Interviewer: How does an antibody grip a surface where greasy methionine, phenylalanine and isoleucine side chains lie among charged ones? That is the problem at this site on a putative transcriptional regulator from Bacillales.

The target sequence: MKKEKRWILIELRKNMSMSQKDVVTTLREDFGIKITDSYYGMIEQGVRNPSLKLALSIAKIFNSNPEEIFFKQKYNKTLCGREVI

The starting antibody Fv: VH: EVQLVQSGAEVKKPGSSVKVSCKASGGTLSKYAVSWVRQAPGQGLEWMGAILPVVGRPNYAQKFQGRVTITADESTSTAYMELSSLRSEDTAVYYCARRSDNPRRGHYWGQGTLVTVSS VL: NFMLTQPHSVSESPGKTVTISCTRSSGDIGDLFVQWYQQRPGSAPTTVIYEDSKRASGVPDRFSGSIDSSSNSASLTISGLKTEDEADYYCQSVDYDSQSKIFGGGTKLTVL

Folding the sequences together gives this model.
């Protein structure tokens, strides 16, 4: 099965000028979520699926809808003007 | 080096509001959550809420929901905490705190702002 | 929200060792990262321990933090006690459900 990068998540992070480490530190210190930089990176690459806890917390950091970030199959192709295939 | 400088001490009457400022120098607030923590005389630390300034969405402790408003101005690197309907029990030192980019450095804390509520 | 419970005060003589406990009321302490802060009178708190057991910059190695799953608590241990260690100490963590920072009630350390 081909893994697709989570481009919406990556763009949300970049639009806020945040590194992956910035997101992990925010999750750790402000949300109480214990994950590594490597694990977060794998979530962005589509290699790992987040837990519900983690998905909801990431969505709160970016003031966004977890469905659009992680469950994009309905309408995600047009949301950011990108096609992934 | 980042420093957080807070506005000066205030004396307020019951029923009024107070707005405390917290300005970052030597750095920015934008991608770092800013917490507000208060400490009544002789008491412990009590978290009031936080804001992630680049998002602009605050998160409040349930005890203060409806009375506290936390905002940030990215252009001036300043966070604000406003507490309304003041009571004598709100007499405290109010601190802002921002995390550092390196956990070994701990958090940056403002010097504290004494708010006294008395008639 | 869960609570973090600390003893109100502890005291000990210079050169001795003191341990300050921080007990979680509900849920497992092992699911948290626990920070410890030192606050001297008239000053803002400063970080001593972050992520359970890691010392902040400039903190002497006689300060240590630990987690005990059996008692569901974190501990701050100060060995070789010095008079300058006299301060208030707070444990702190984050409640995931509310995204709230939770402080312990604080412990006054007296060095006699």
């Amino acid at each position: 099965m081909k893994k697709e990068k989570r481009w919406i998540l990556i763009e949300l992070r970049k639009n806020m000028s945040m590194s992956q480490k910035d997101v992990v530190t925010t999750l750790r210190e402000d949300f109480g979520i214990k994950i590594t930089d490597s694990y977060y990176g794998m979530i962005e690459q589509g290699v790992r699926n987040p837990s519900l806890k983690l998905a909801l917390s990431i969505a709160k950091i970016f003031n966004s809808n977890p469905e659009e970030i992680f469950f994009k199959q309905k309408y995600n192709k047009t949301l950011c003007g990108r096609e992934v295939i | 080096e980042v420093q957080l400088v807070q506005s000066g001490a205030e004396v307020k009457k019951p029923g009024s509001s107070v707005k405390v400022s917290c300005k970052a120098s030597g750095g920015t607030l934008s991608k770092y959550a800013v917490s507000w923590v208060r400490q009544a005389p002789g008491q412990g630390l009590e978290w009031m809420g936080a804001i992630l300034p680049v998002v602009g969405r605050p998160n409040y402790a349930q005890k203060f929901q409806g009375r506290v408003t936390i905002t940030a101005d990215e252009s001036t690197s300043t966070a604000y905490m406003e507490l309304s309907s003041l009571r004598s029990e709100d007499t405290a030192v109010y601190y802002c705190a921002r995390r550092s980019d390196n956990p070994r450095r701990g958090h940056y804390w403002g010097q504290g702002t004494l708010v006294t509520v008395s008639s | 929200n869960f609570m973090l419970t600390q003893p109100h005060s502890v005291s000990e003589s210079p050169g001795k060792t003191v341990t300050i406990s921080c007990t979680r009321s509900s849920g497992d302490i092992g699911d948290l990262f626990v920070q410890w802060y030192q606050q001297r009178p008239g000053s803002a708190p400063t970080t001593v321990i972050y992520e359970d057991s890691k010392r902040a910059s400039g903190v002497p190695d006689r300060f240590s933090g630990s987690i005990d799953s059996s008692s569901n608590s974190a501990s701050l241990t100060i060995s070789g006690l010095k008079t300058e260690d006299e301060a208030d100490y707070y444990c702190q963590s984050v409640d995931y459900d509310s995204q709230s920072k939770i402080f312990g009630g604080g412990t006054k350390l007296t060095v006699l």

Designer: It has to cover the nonpolar patches while leaving each charge a partner or access to water. All structures and outcomes here are computed, so statements about binding describe modelled interfaces that no experiment has tested. HC and LC mark the antibody's heavy and light chains, and numbering is sequential along each chain.

Interviewer: What happens with LC Y96L/K101R, in CDR-L3?

Designer: This candidate ranks far lower than the start. LC Y96 rests against target I33 and K53 and hydrogen-bonds to the K53 backbone, while LC K101 only grazes target E29 and D30. Leucine cannot make that bond, which may matter, but the candidate has no reliable pose and either mutation could be responsible.

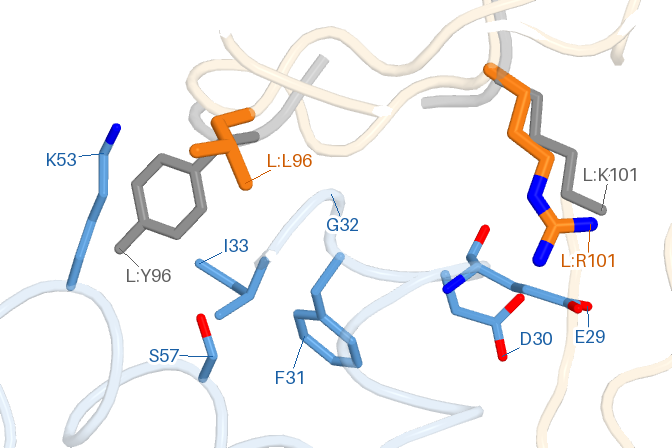
LC Y96L/K101R overlaid on the parent's pose near target E29, D30, I33 and K53, with old side chains gray, new ones orange and target residues blue. Dashes in these pictures mark polar contacts in a single prediction; some don't hold up in repeat predictions, and the text doesn't count them.

Interviewer: And LC L32Y/Y96D?

Designer: Predicted affinity decreases. LC L32, in CDR-L1, bonds to target K34 through its backbone, which tyrosine could also do. Aspartate at LC 96 removes the ring covering target I33, a plausible cost, though the new contacts are uncertain.

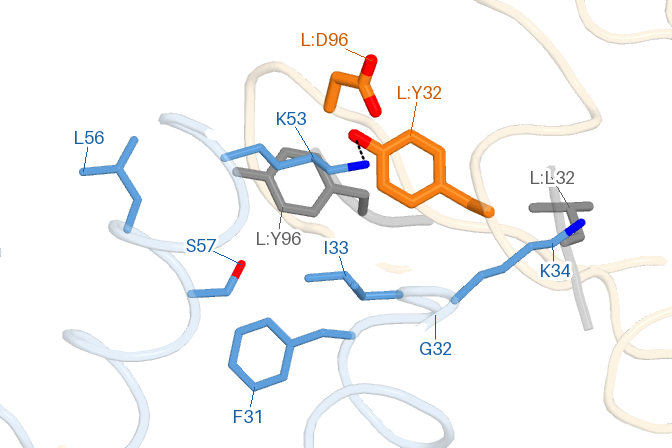
LC L32Y/Y96D with target I33, K34 and K53.

Interviewer: How about HC R57I with LC V94I?

Designer: The pair is predicted to be very harmful. HC R57, in CDR-H2, hydrogen-bonds to target N63, and LC V94, in CDR-L3, sits against target F31 and G32. A lost bond or crowding from the extra carbon could explain it, but there is no dependable pose to check.

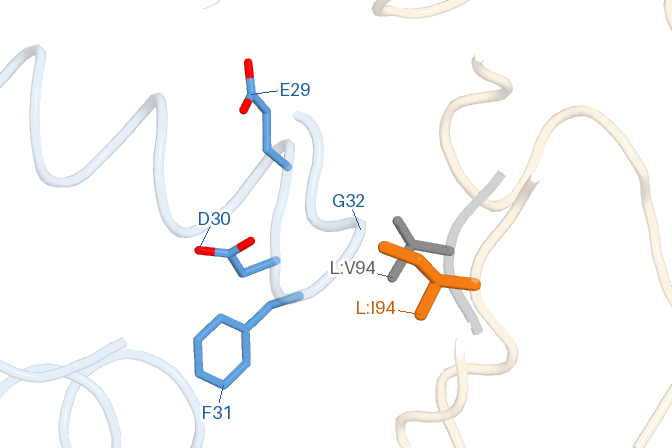
LC V94I beside target F31 and G32.

Interviewer: What does HC K31N do, in CDR-H1?

Designer: Predicted affinity is much lower. The lysine forms a salt bridge with target D22, which neutral asparagine cannot reproduce. That loss may be costly in this particular sequence, although the candidate cannot be placed with confidence.

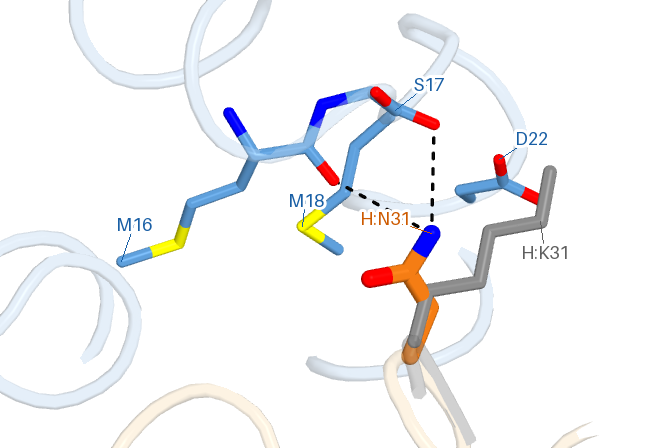
HC K31N near target M18 and D22.

Interviewer: And HC V54T with LC Q99E?

Designer: This ranks higher and becomes the parent sequence, on which further mutations are built. LC Q99, in CDR-L3, touches target F31 and hydrogen-bonds to target K60. Glutamate keeps the F31 contact and forms salt bridges with target K53 and K60. In CDR-H2, threonine largely gives up valine's contact with target M16. The bond between LC Y96 and target K53 also switches to the tyrosine's own backbone. Charge pairing seems the likeliest benefit, but neither mutation is tested alone.

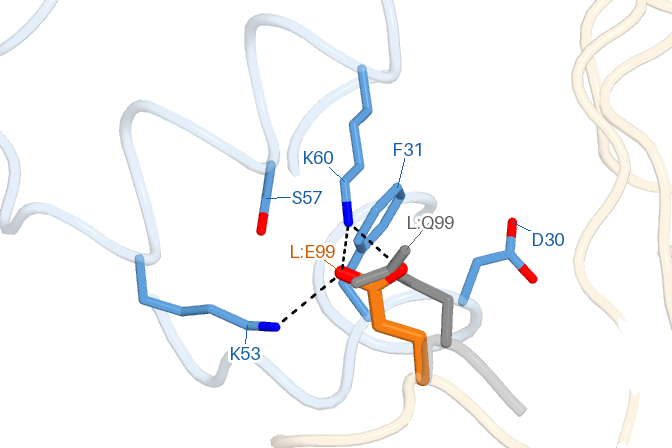
LC Q99E with target F31, K53 and K60.

Interviewer: What about HC R99Y with LC E99Y?

Designer: Predicted affinity decreases sharply. HC R99, in CDR-H3, lies along target T25 and E29 and hydrogen-bonds to T26, while LC E99 pairs with the target lysines. No trustworthy pose emerges, but neutral rings probably match these charged surroundings poorly.

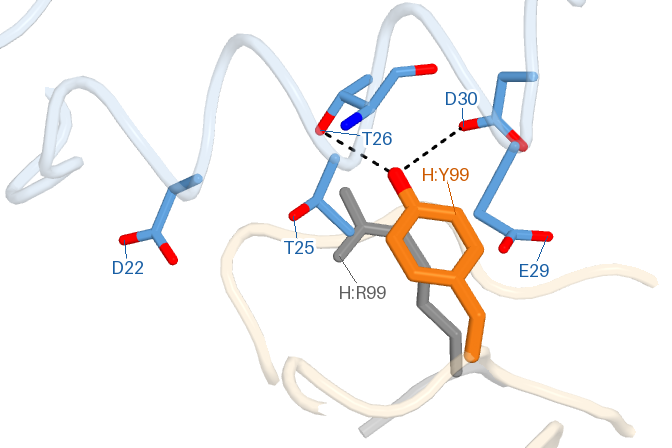
HC R99Y near target T25, T26 and E29.

Interviewer: How does LC L32Q fare?

Designer: It ranks far higher and is carried forward. Leucine makes a backbone hydrogen bond to target K34, whereas glutamine settles against target G32 and bonds to its backbone. Glycine leaves its main chain accessible, which plausibly suits an amide side chain. The gain comes despite HC R99 losing contact with target E29.

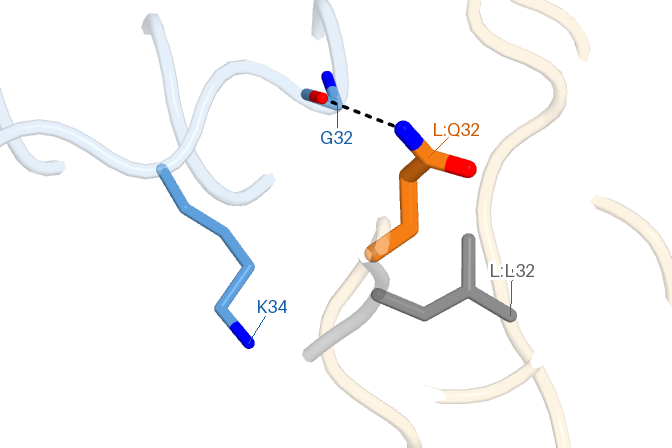
LC L32Q beside target G32 and K34.

Interviewer: And HC V55I with LC Q32V?

Designer: Predicted affinity is lower than for the parent sequence. In CDR-H2, isoleucine keeps valine's contact with target N63 and also reaches target K60. LC V32 still touches target G32 but loses the hydrogen bond, which may outweigh the added packing.

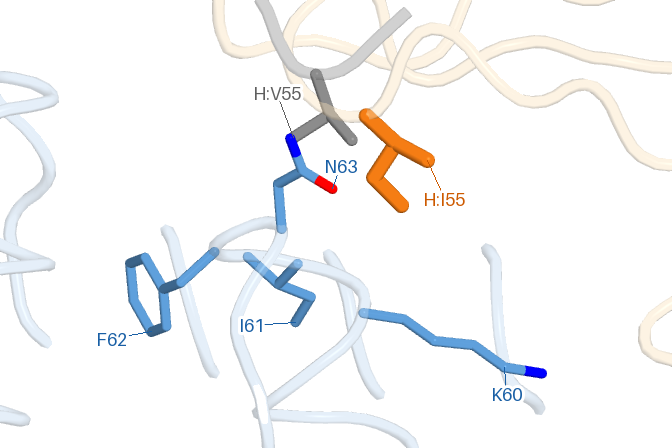
HC V55I with target K60 and N63.

Interviewer: What comes of LC D31T/V94Y?

Designer: That candidate ranks much lower. LC D31, in CDR-L1, only skims target G32 and K34, while LC V94 fits against target F31 and G32. Both candidates that enlarge this valine fare badly, suggesting limited room, but each carries another mutation and lacks a reliable pose.

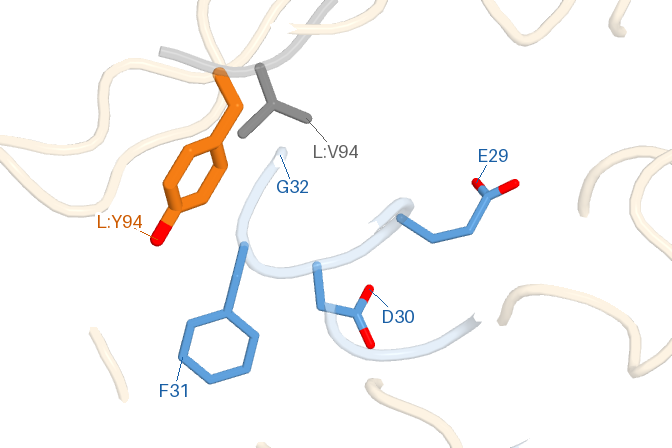
LC V94Y near target F31 and G32.

Interviewer: And LC D52Q, in CDR-L2?

Designer: It is predicted to be very harmful. Either residue makes only marginal contact with target K34, so the local contacts do not explain it. Elsewhere, HC R99 regains target E29 and LC V94 loses target F31, so the cost may be indirect.

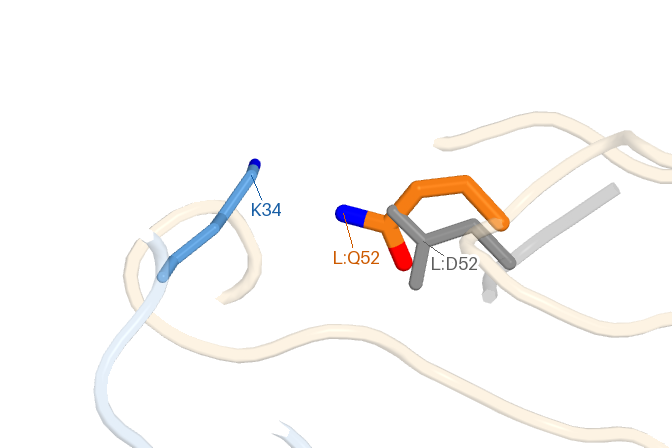
LC D52Q with target K34.

Interviewer: What about HC K31N/R99I?

Designer: Predicted affinity decreases steeply. In the current parent sequence, HC K31 pairs with target D22, touches M18 and bonds to the S17 backbone. HC R99 lies against target T25 and bonds to T26 and the D22 backbone. Removing both positive charges near this acidic helix may be the problem, though the new arrangement is unresolved.

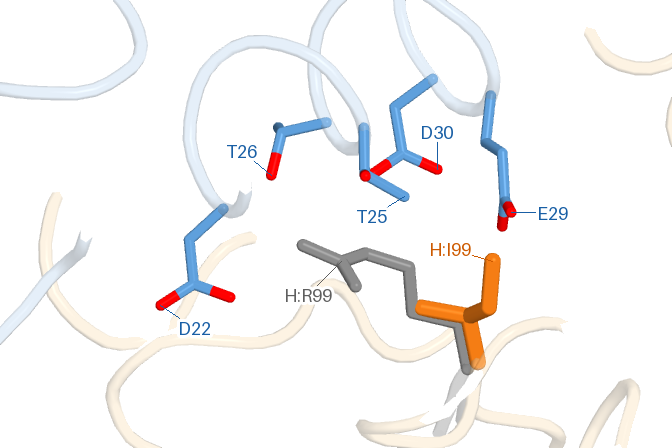
HC R99I overlaid on the parent's pose near target D22, T25 and T26.

Interviewer: And HC K31N/P103L?

Designer: Predicted affinity increases, making this the parent sequence. HC N31 gives up the links to target D22 and S17, keeps M18 and bonds to the target I61 backbone. In CDR-H3, leucine presses against target T25 and E29, which proline hardly reaches. Since HC K31N alone ranks far lower in the starting sequence, its effect seems to depend on context. Leucine may compensate, but the intervening mutations could matter too.

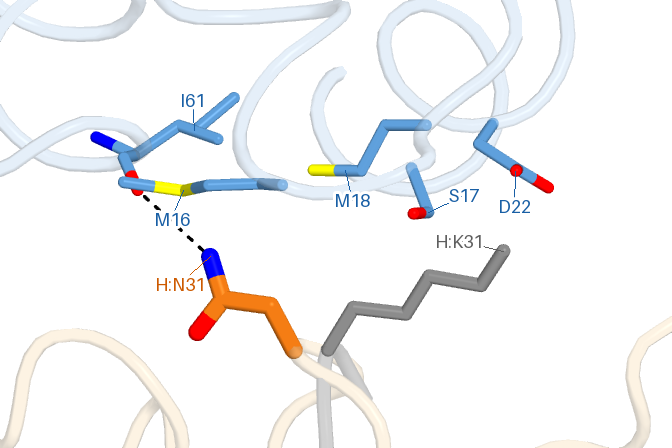
HC K31N with target M18, D22 and I61.

Interviewer: What does HC L103I do?

Designer: It ranks about the same, so leucine stays. Isoleucine loses target T25 and only brushes E29, which suggests that leucine's packing there contributes little.

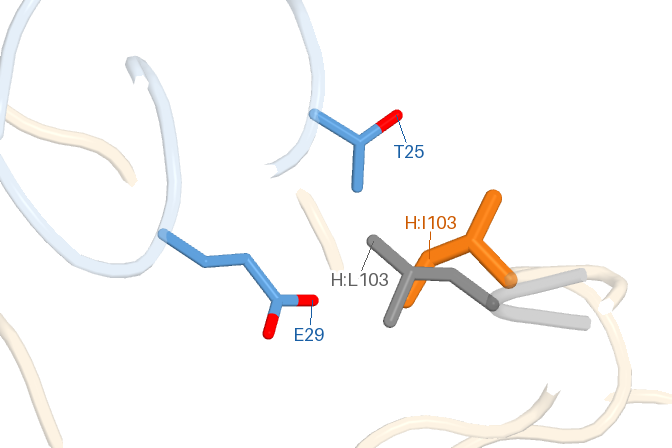
HC L103I beside target T25 and E29.

Interviewer: How about LC F33Q/Y96V?

Designer: Predicted affinity is far lower. LC F33, in CDR-L1, leans on target R28 and K34, and LC Y96 covers target I33 and K53. Rings can shield the hydrocarbon stems of arginine and lysine, so lost coverage is a reasonable guess, with no credible pose to confirm it.

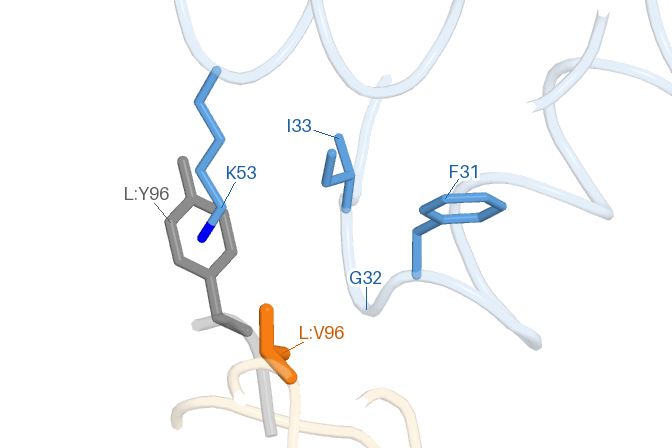
LC Y96V near target I33 and K53.

Interviewer: And HC L103V?

Designer: It is predicted to be harmless but no gain, and the parent sequence stands. Valine keeps target T25 and loses E29, again suggesting a tolerant position.

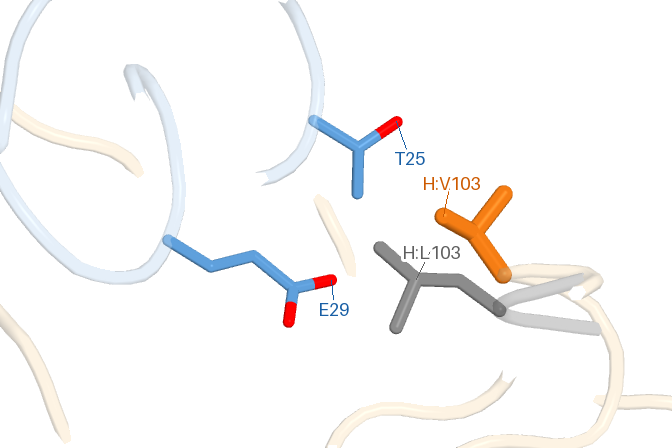
HC L103V with target T25 and E29.

Interviewer: Which design ranks highest overall?

Designer: The one carrying HC K31N/V54T/P103L and LC L32Q/Q99E. Its predicted affinity is far higher than the start's, and its interface is modelled with confidence.

Its sequence: VH: EVQLVQSGAEVKKPGSSVKVSCKASGGTLSNYAVSWVRQAPGQGLEWMGAILPTVGRPNYAQKFQGRVTITADESTSTAYMELSSLRSEDTAVYYCARRSDNLRRGHYWGQGTLVTVSS VL: NFMLTQPHSVSESPGKTVTISCTRSSGDIGDQFVQWYQQRPGSAPTTVIYEDSKRASGVPDRFSGSIDSSSNSASLTISGLKTEDEADYYCQSVDYDSESKIFGGGTKLTVL

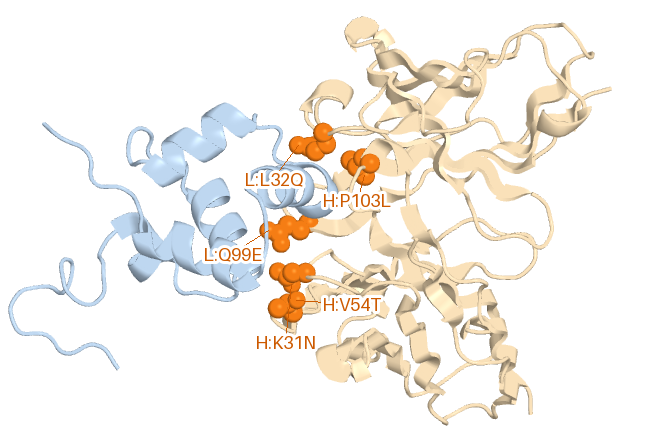
The whole final complex, with the target pale blue, the binder pale orange and side chains that differ from the start as orange spheres.

Interviewer: So what does this target want from a binder?

Designer: The predictions most clearly favor glutamine at LC 32, bonding to the target G32 backbone. They also favor matched charges: LC E99 with target K53 and K60, and HC R99 with target D22. The final model adds support from LC E51 pairing with target R28 and LC K101 with target D30.

For packing, they favor rings at LC 33 and LC 96 and a compact valine at LC 94, though that evidence comes from paired mutations. HC 103 accepts leucine, isoleucine or valine, while asparagine at HC 31 is favored only in combination. They argue against replacing LC D52 with glutamine, enlarging LC V94, or stripping away the rings and charges that meet the target's mixed surface.